Shaping a nanobody to a DUF3489 domain

How does a binder hold a surface where flexible, positively charged side chains lie beside oily ones, and much of the backbone runs through loops? Covering the oily groups pays, but burying a charge or a backbone amide without a partner costs. That was the problem posed by our target, a DUF3489 domain-containing protein from Rhodobacterales. All structures here were computed, and every gain, loss or tie in binding was a prediction rather than a measurement.

The target sequence: MAISTQKRAPRSNAGAGGRITKKDQLIKLLGQKNGADIKAISDKFGWQLHSTRAALSGLRKAGYELDTQKLEGKPARYTILSIPPLAEVQLDAA

The starting nanobody: EVQLVESGGGVVQPGGSLRLSCVASRIDGDIYIVAWYRQTPGNQRDWLATINYNGYPTYADSVKGRFTVSRDNAKNTVYLQMNSLRPEDTALYYCRDPINDYWGQGTLVTVSS

Co-folded model of the target and the binder:
């Protein structure tokens, strides 16, 4: 939908355009029921594991609180416990 | 799309309690993370609490111990139980889906003698 005609009413504090960054897609994935394991995240985005770990670390540095569940013999599973304060989520992504 | 509707606001005396509700409606599913905020005139919205799908709550220090967030996933509803209310808790209270950045319209809480 990136080529669609301009029709956007401004949403409160929402970013421009209809494109969602990889970071935003990761946040949505981890915010869903049961989150996602590190292998599923890597497969969904086409990332190597070290890139997935770097992205998860970046979310923590941005103020997201993530739970990491490690069960023997299973990939680590991540869920969002809490979000950063409002000022962080209002950042202009441009 | 997500539509969020807050309810349960009203007038209460200091020391009283209120329970706010946030009902989410989506065609295709549940809301997973809900956060509560409040706003007084002339100020930015203040974060109060967040609850994830599994019921894990997080609180701002200013309300910890007085406010409790909970959820009933069968009803797509999140609650904010507010106890030991003070006049400074008077505000417009909002729920938010922070994943998709949707806000409700707010419900007014007035704490006054």
């Amino acid at each position: 939908m990136a080529i669609s005609t301009q029709k956007r009413a401004p949403r409160s504090n929402a970013g421009a355009g209809g494109r969602i960054t990889k970071k935003d897609q990761l946040i949505k994935l981890l915010g869903q029921k049961n989150g996602a394991d590190i292998k599923a995240i890597s497969d969904k985005f086409g990332w190597q594991l070290h890139s997935t770990r770097a992205a998860l670390s970046g979310l923590r540095k941005a103020g997201y609180e993530l739970d990491t569940q490690k069960l023997e013999g299973k990939p680590a599973r991540y869920t969002i416990l809490s979000i950063p304060p409002l000022a962080e989520v209002q950042l202009d992504a441009a | 799309e997500v539509q969020l509707v807050e309810s349960g606001g009203g007038v209460v005396q200091p020391g009283g309690s209120l329970r706010l509700s946030c009902v989410a409606s989506r065609i295709d599913g549940d809301i997973y993370i809900v956060a509560w905020y409040r706003q007084t005139p002339g100020n930015q919205r203040d974060w109060l609490a967040t609850i994830n799908y599994n019921g894990y709550p997080t609180y701002a220090d200013s309300v910890k111990g007085r406010f409790t967030v909970s959820r009933d996933n069968a009803k797509n509803t999140v609650y904010l139980q507010m106890n030991s209310l003070r006049p400074e808790d008077t505000a417009l209270y909002y729920c938010r889906d922070p994943i998709n950045d949707y806000w409700g319209q707010g419900t007014l809480v007035t704490v006054s003698s």

Residues are numbered sequentially along each chain, without an antibody numbering scheme. In the starting model, the nanobody's CDR1 lay against target G31 to K33 and I80, CDR2 followed I80 to S82, CDR3 reached K28 and I83, and the framework met L86. Each variant was built on the best design so far, the working design, and compared with it.

We begin with Y32→R, Y53→R and R96→G. The binder's Y32 had rested against target G31, Q32 and K33, Y53 against K33, and R96 against L86. This variant came out far behind in the prediction, with no reliable placement on the target. Arginines near a target lysine may have been repelled, but the glycine also removed a side chain, so the blame could not be assigned.

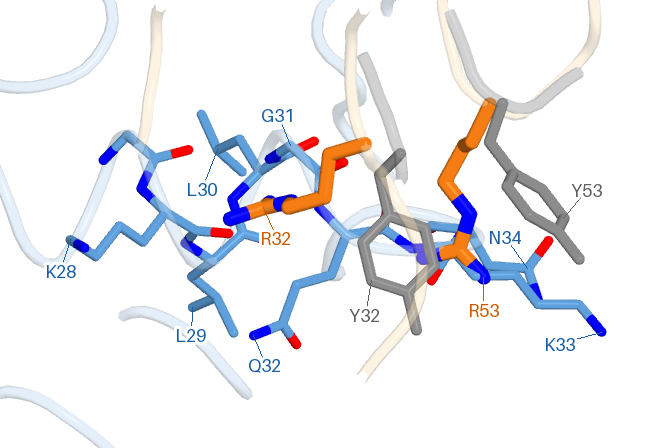
Y32→R and Y53→R, laid onto the earlier design's pose near target G31, Q32 and K33, with old side chains gray, new ones orange and target residues blue. Dashes in these pictures mark polar contacts in a single prediction; some don't hold up in repeat predictions, and the text doesn't count them.

P98→I replaced a CDR3 proline that touched target I83. The substitution was predicted to impair binding. Isoleucine still reached I83, and binder I99 gained target G31, but the pose shifted and framework residues Y37 and W103 lost target L86. Proline's ring restricts the backbone and may have been holding the loop in a useful shape.

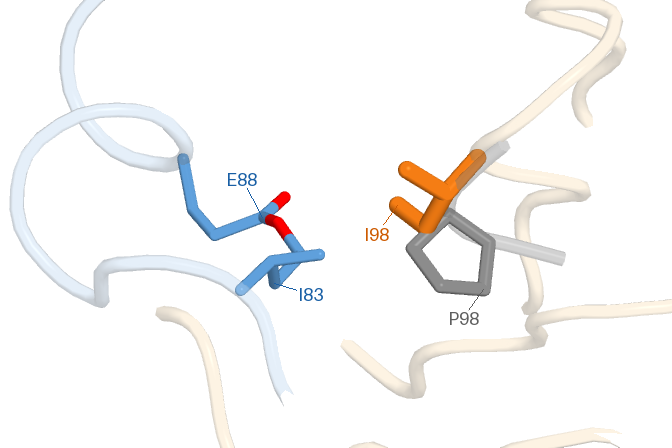
P98→I with target I83 and E88.

In CDR2, T50→Q lengthened a side chain that only grazed target L81, S82 and I83. This was predicted to improve binding, and it became the working design. Glutamine lay against S82 and I83 and hydrogen-bonded to the I83 backbone, apparently spanning a gap that threonine could not. As the pose adjusted, binder Y56 gained a hydrogen bond to target E65, and I99 met I83.

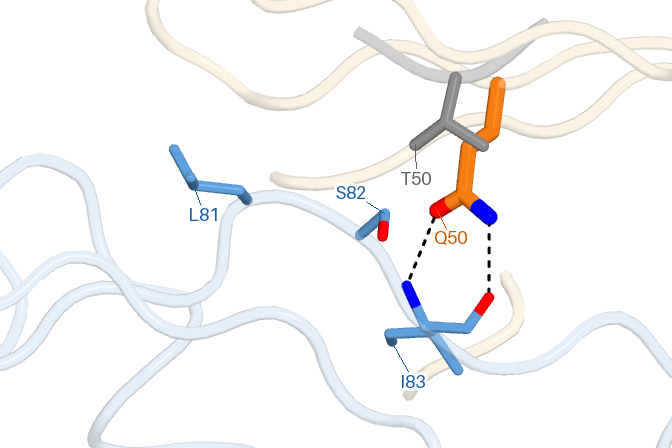
T50→Q with target L81, S82 and I83.

Next came R96→F, at a CDR3 arginine that by now had no lasting contact with the target. The phenylalanine came out ahead in the prediction and was kept. Its ring settled against target L86, plausibly a better neighbor for leucine than a charged group. The pose moved again, bringing binder Q44 against target E88 and letting the backbone of P98 hydrogen-bond to target R8 and R11.

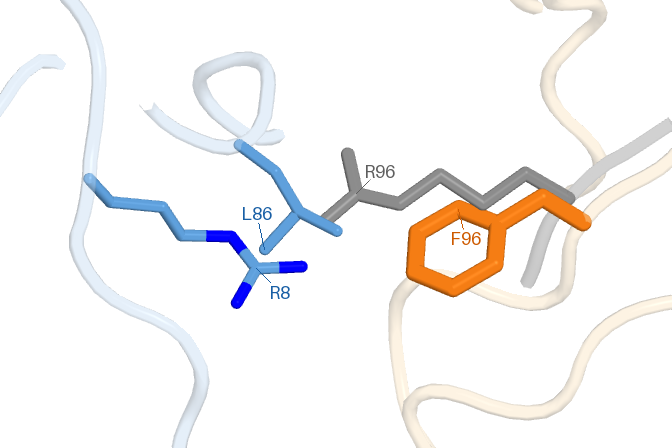
R96→F with target R8 and L86.

I33→V, Q50→E and F96→W were made together. Binder I33 had touched target I80 and I83, Q50 had met S82 and bonded to the I83 backbone, and F96 had covered L86. The set was predicted to be severely damaging, and no dependable complex emerged. Glutamate lacks glutamine's hydrogen-bond donor, valine has less reach and tryptophan needs more room; any of these could have mattered.

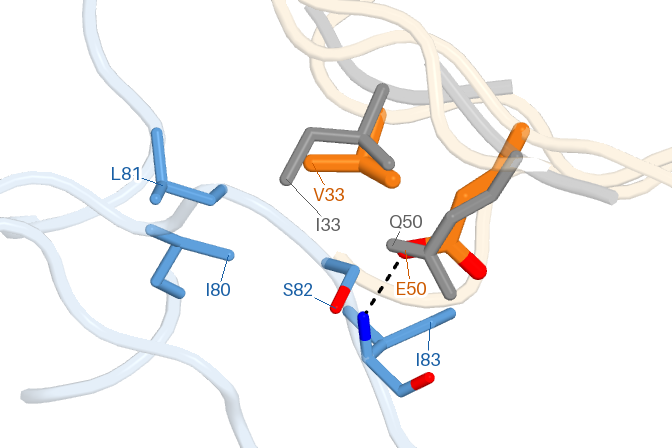
Q50→E and I33→V with target I80, L81, S82 and I83.

Y59→T changed a CDR2 residue that did not regularly touch the target. Predicted binding stayed about level, and the working design stood. Threonine did not engage the target either, and binder Q50 lost its side-chain contact with target I83 at no evident cost.

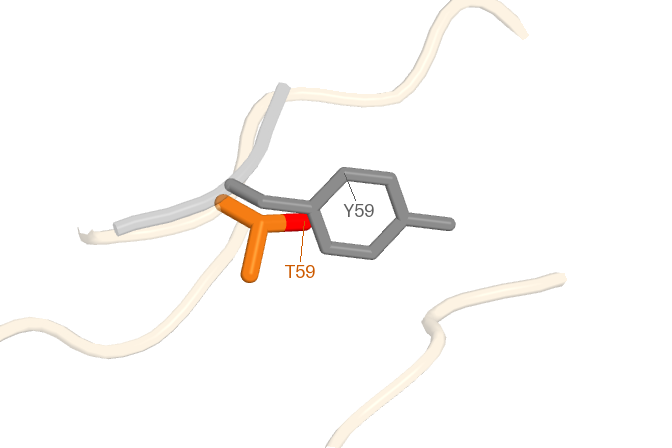
Y59→T, with no target residue close enough to be drawn.

Another variant combined Y32→R, Y56→R and I99→M. Binder Y32 had lain against target G31 and Q32, Y56 had touched L81 and bonded to E65, and I99 had touched K28 while its backbone bonded to R11. The prediction put it far behind, without a credible pose. Arginine might seem a natural partner for E65, but this combination also added positive charge against a basic target and gave up aromatic surface. No single cause was isolated.

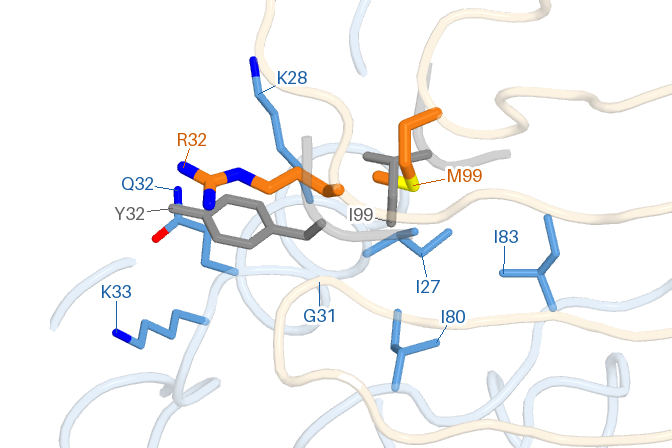
I99→M and Y32→R with target residues including K28, G31, Q32 and I83.

Y32→K, N52→W and F96→W altered the binder's contact with target G31 and Q32, its hydrogen bond to the I80 backbone, and its cover over L86, respectively. Together they were predicted to impair binding greatly, and the nanobody could not be placed with confidence. Crowding by the tryptophans, loss of the asparagine's bond and the lysine's charge were all possible explanations.

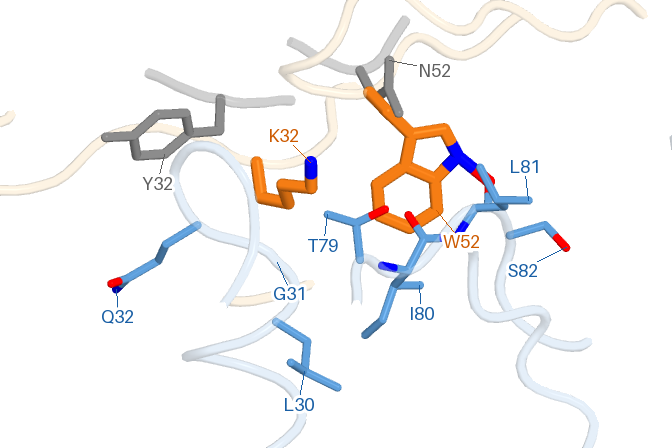
Y32→K and N52→W with target residues including G31, Q32 and I80.

Y32→N, on its own, removed the ring lying against target G31 and Q32. It was predicted to be tolerated, with no clear gain, so it was not adopted. Asparagine touched G31 and hydrogen-bonded to its backbone. Binder I99 also gained G31, while Q50 slipped from the I83 side chain and D101 lost a bond to the target's R11 backbone. The gains and losses may have cancelled, and an aromatic ring seemed dispensable here.

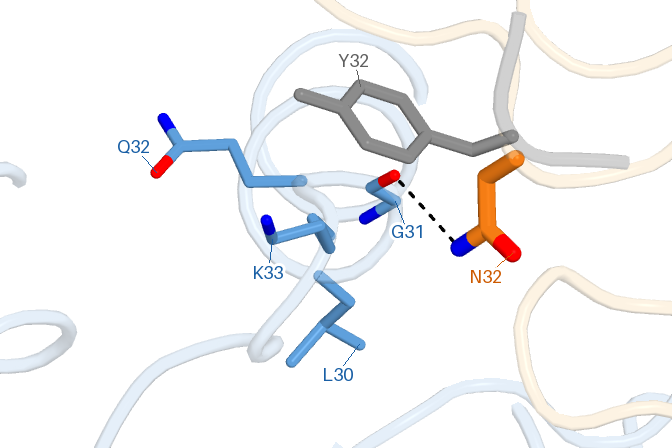
Y32→N with target L30, G31, Q32 and K33.

Y59→N returned to the tyrosine that stood clear of the target. The prediction was essentially unchanged, and tyrosine stayed. Asparagine found no partner, which, like the threonine result, suggested a position outside the interface.

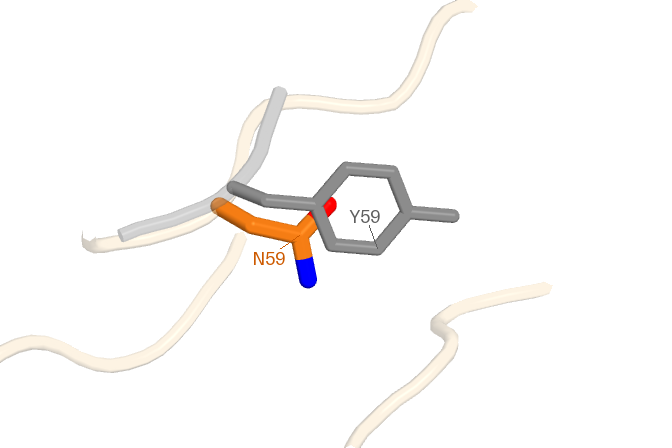
Y59→N, with no target residue near enough to be shown.

Y53→F took the hydroxyl off a CDR2 ring that leaned on target K33. This was predicted to be neutral and was not carried forward. Phenylalanine kept the contact, so the ring, probably lying along the lysine's hydrocarbon stem, appeared sufficient.

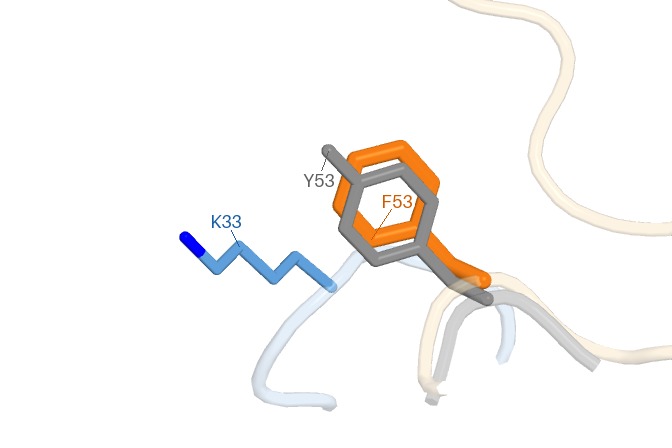
Y53→F with target K33.

I31→L, Y32→L and I33→F rewrote a stretch of CDR1. Binder I31 had made no regular contact, Y32 had touched target G31 and Q32, and I33 had touched I80 and I83. The trio was predicted to be advantageous and became the working design. L31 remained off the target, L32 kept the tyrosine's partners, and F33 reached G31 as well as both isoleucines. The larger ring may have filled the space between them, though none of the substitutions was tested alone.

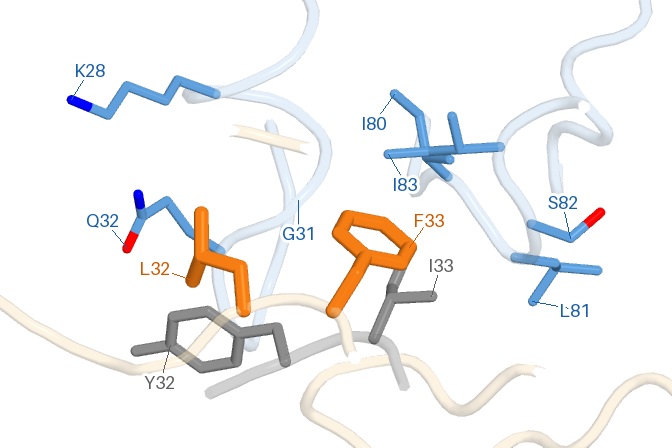
I33→F and Y32→L with target residues including G31, Q32, I80 and I83.

P98→T revisited the proline, which touched target I83 and bonded through its backbone to R8. Threonine came out behind in the prediction. Both interactions survived, and binder F33 even gained target S82, so the contacts did not explain the loss. As with isoleucine, giving up proline's backbone constraint was a plausible cause.

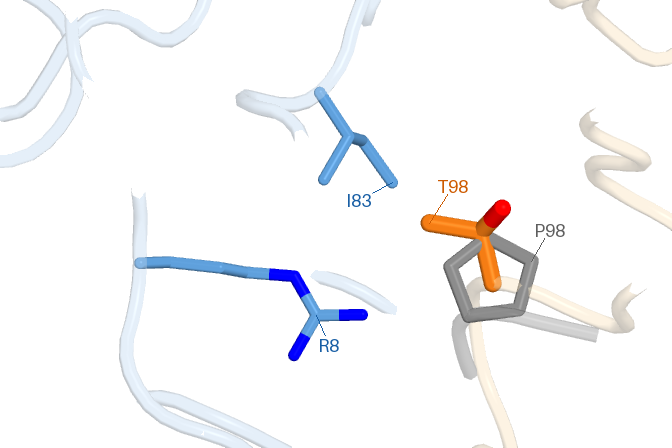
P98→T with target R8 and I83.

L32→I exchanged the leucine against target G31 and Q32 for its isomer. The swap was predicted to impair binding. Isoleucine held neither contact, binder F33 lost G31, and binder N54 no longer lay against target K33. Tyrosine, asparagine and leucine had all reached G31, and all branch farther from the backbone than isoleucine, so branching at the first side-chain carbon may have fitted poorly.

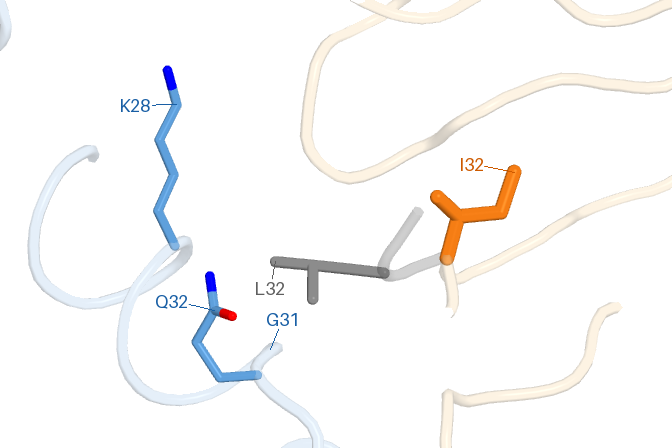
L32→I with target K28, G31 and Q32.

F33→P, N54→D and N100→G came as a set. Binder F33 had spanned target G31, I80 and I83, N54 had touched K33 and bonded to its backbone, and N100 had only brushed R11. The variant fell behind in the prediction. P33 merely skimmed G31 and I83, D54 made no salt bridge and only glancing contact around K33, and G100 stayed marginal. Framework R45 also lost target L91. Losing the ring or the hydrogen bond probably contributed, in unknown shares.

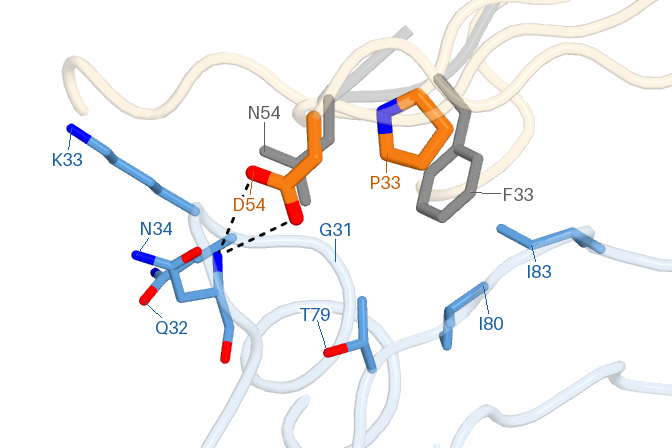
F33→P and N54→D with target residues including G31, K33, I80 and I83.

L32→D, N52→Y and D101→Q replaced the binder's leucine against target G31 and Q32, its asparagine bonded to the I80 backbone, and an aspartate that formed a salt bridge with R8 and bonded to the R11 backbone. The predicted damage was large, leaving no trustworthy pose. Neutral glutamine could not preserve the salt bridge, but the new charge at 32 or the bulk at 52 might equally have been responsible.

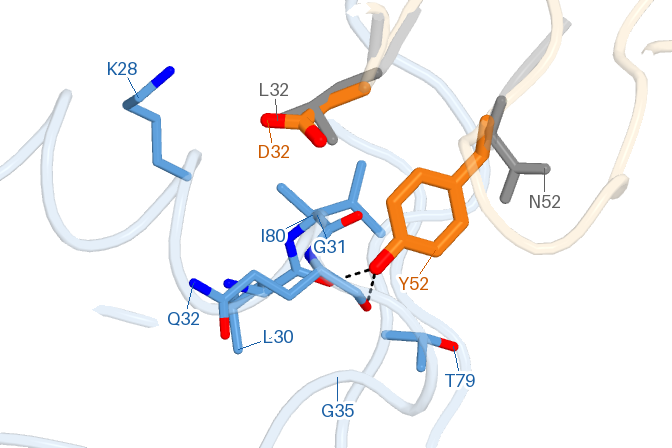
N52→Y and L32→D with target residues including G31, Q32 and I80.

V34→I enlarged a CDR1 residue that had no persistent target contact. It made little difference in the prediction, and valine was retained. Isoleucine likewise stayed off the target, so the extra carbon presumably had nothing there to cover.

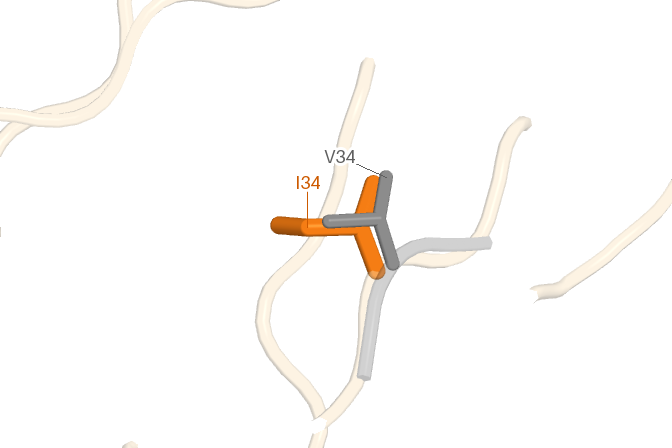
V34→I, with no target residue close enough to be drawn.

The best design overall therefore carried I31→L, Y32→L, I33→F, T50→Q and R96→F. It came out far ahead of the starting nanobody in the prediction, with a confidently modelled interface.

Its sequence: EVQLVESGGGVVQPGGSLRLSCVASRIDGDLLFVAWYRQTPGNQRDWLAQINYNGYPTYADSVKGRFTVSRDNAKNTVYLQMNSLRPEDTALYYCFDPINDYWGQGTLVTVSS

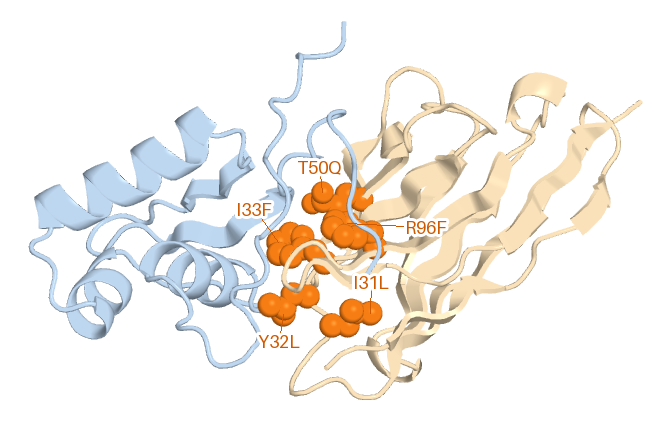
The whole final complex, with the target pale blue, the binder pale orange and side chains that differ from the start as orange spheres.

So what does this target want? The predictions favored hydrophobic cover combined with neutral amides that reach its backbone. The clearest cases were binder F96 against target L86 and Q50 bonding to I83. They also favored the CDR1 set that placed L32 against target G31 and Q32, and F33 across G31, I80 and I83. Around these, the modelled interface used binder N52 and N54 to bond to the backbones of I80 and K33, a ring at 53 against K33, Y56 against E65 and L81, and an acidic D101 facing R8 and R11. The framework held the target's tail from P85 to L91, while binder positions 34 and 59 offered no gain with the residues tried.

The predictions argued for keeping proline at binder position 98 and avoiding isoleucine at 32. Charge at 32, large aromatics at 52 and tryptophan at 96 also deserve caution, though each appeared only alongside other substitutions, so their individual costs remain uncertain.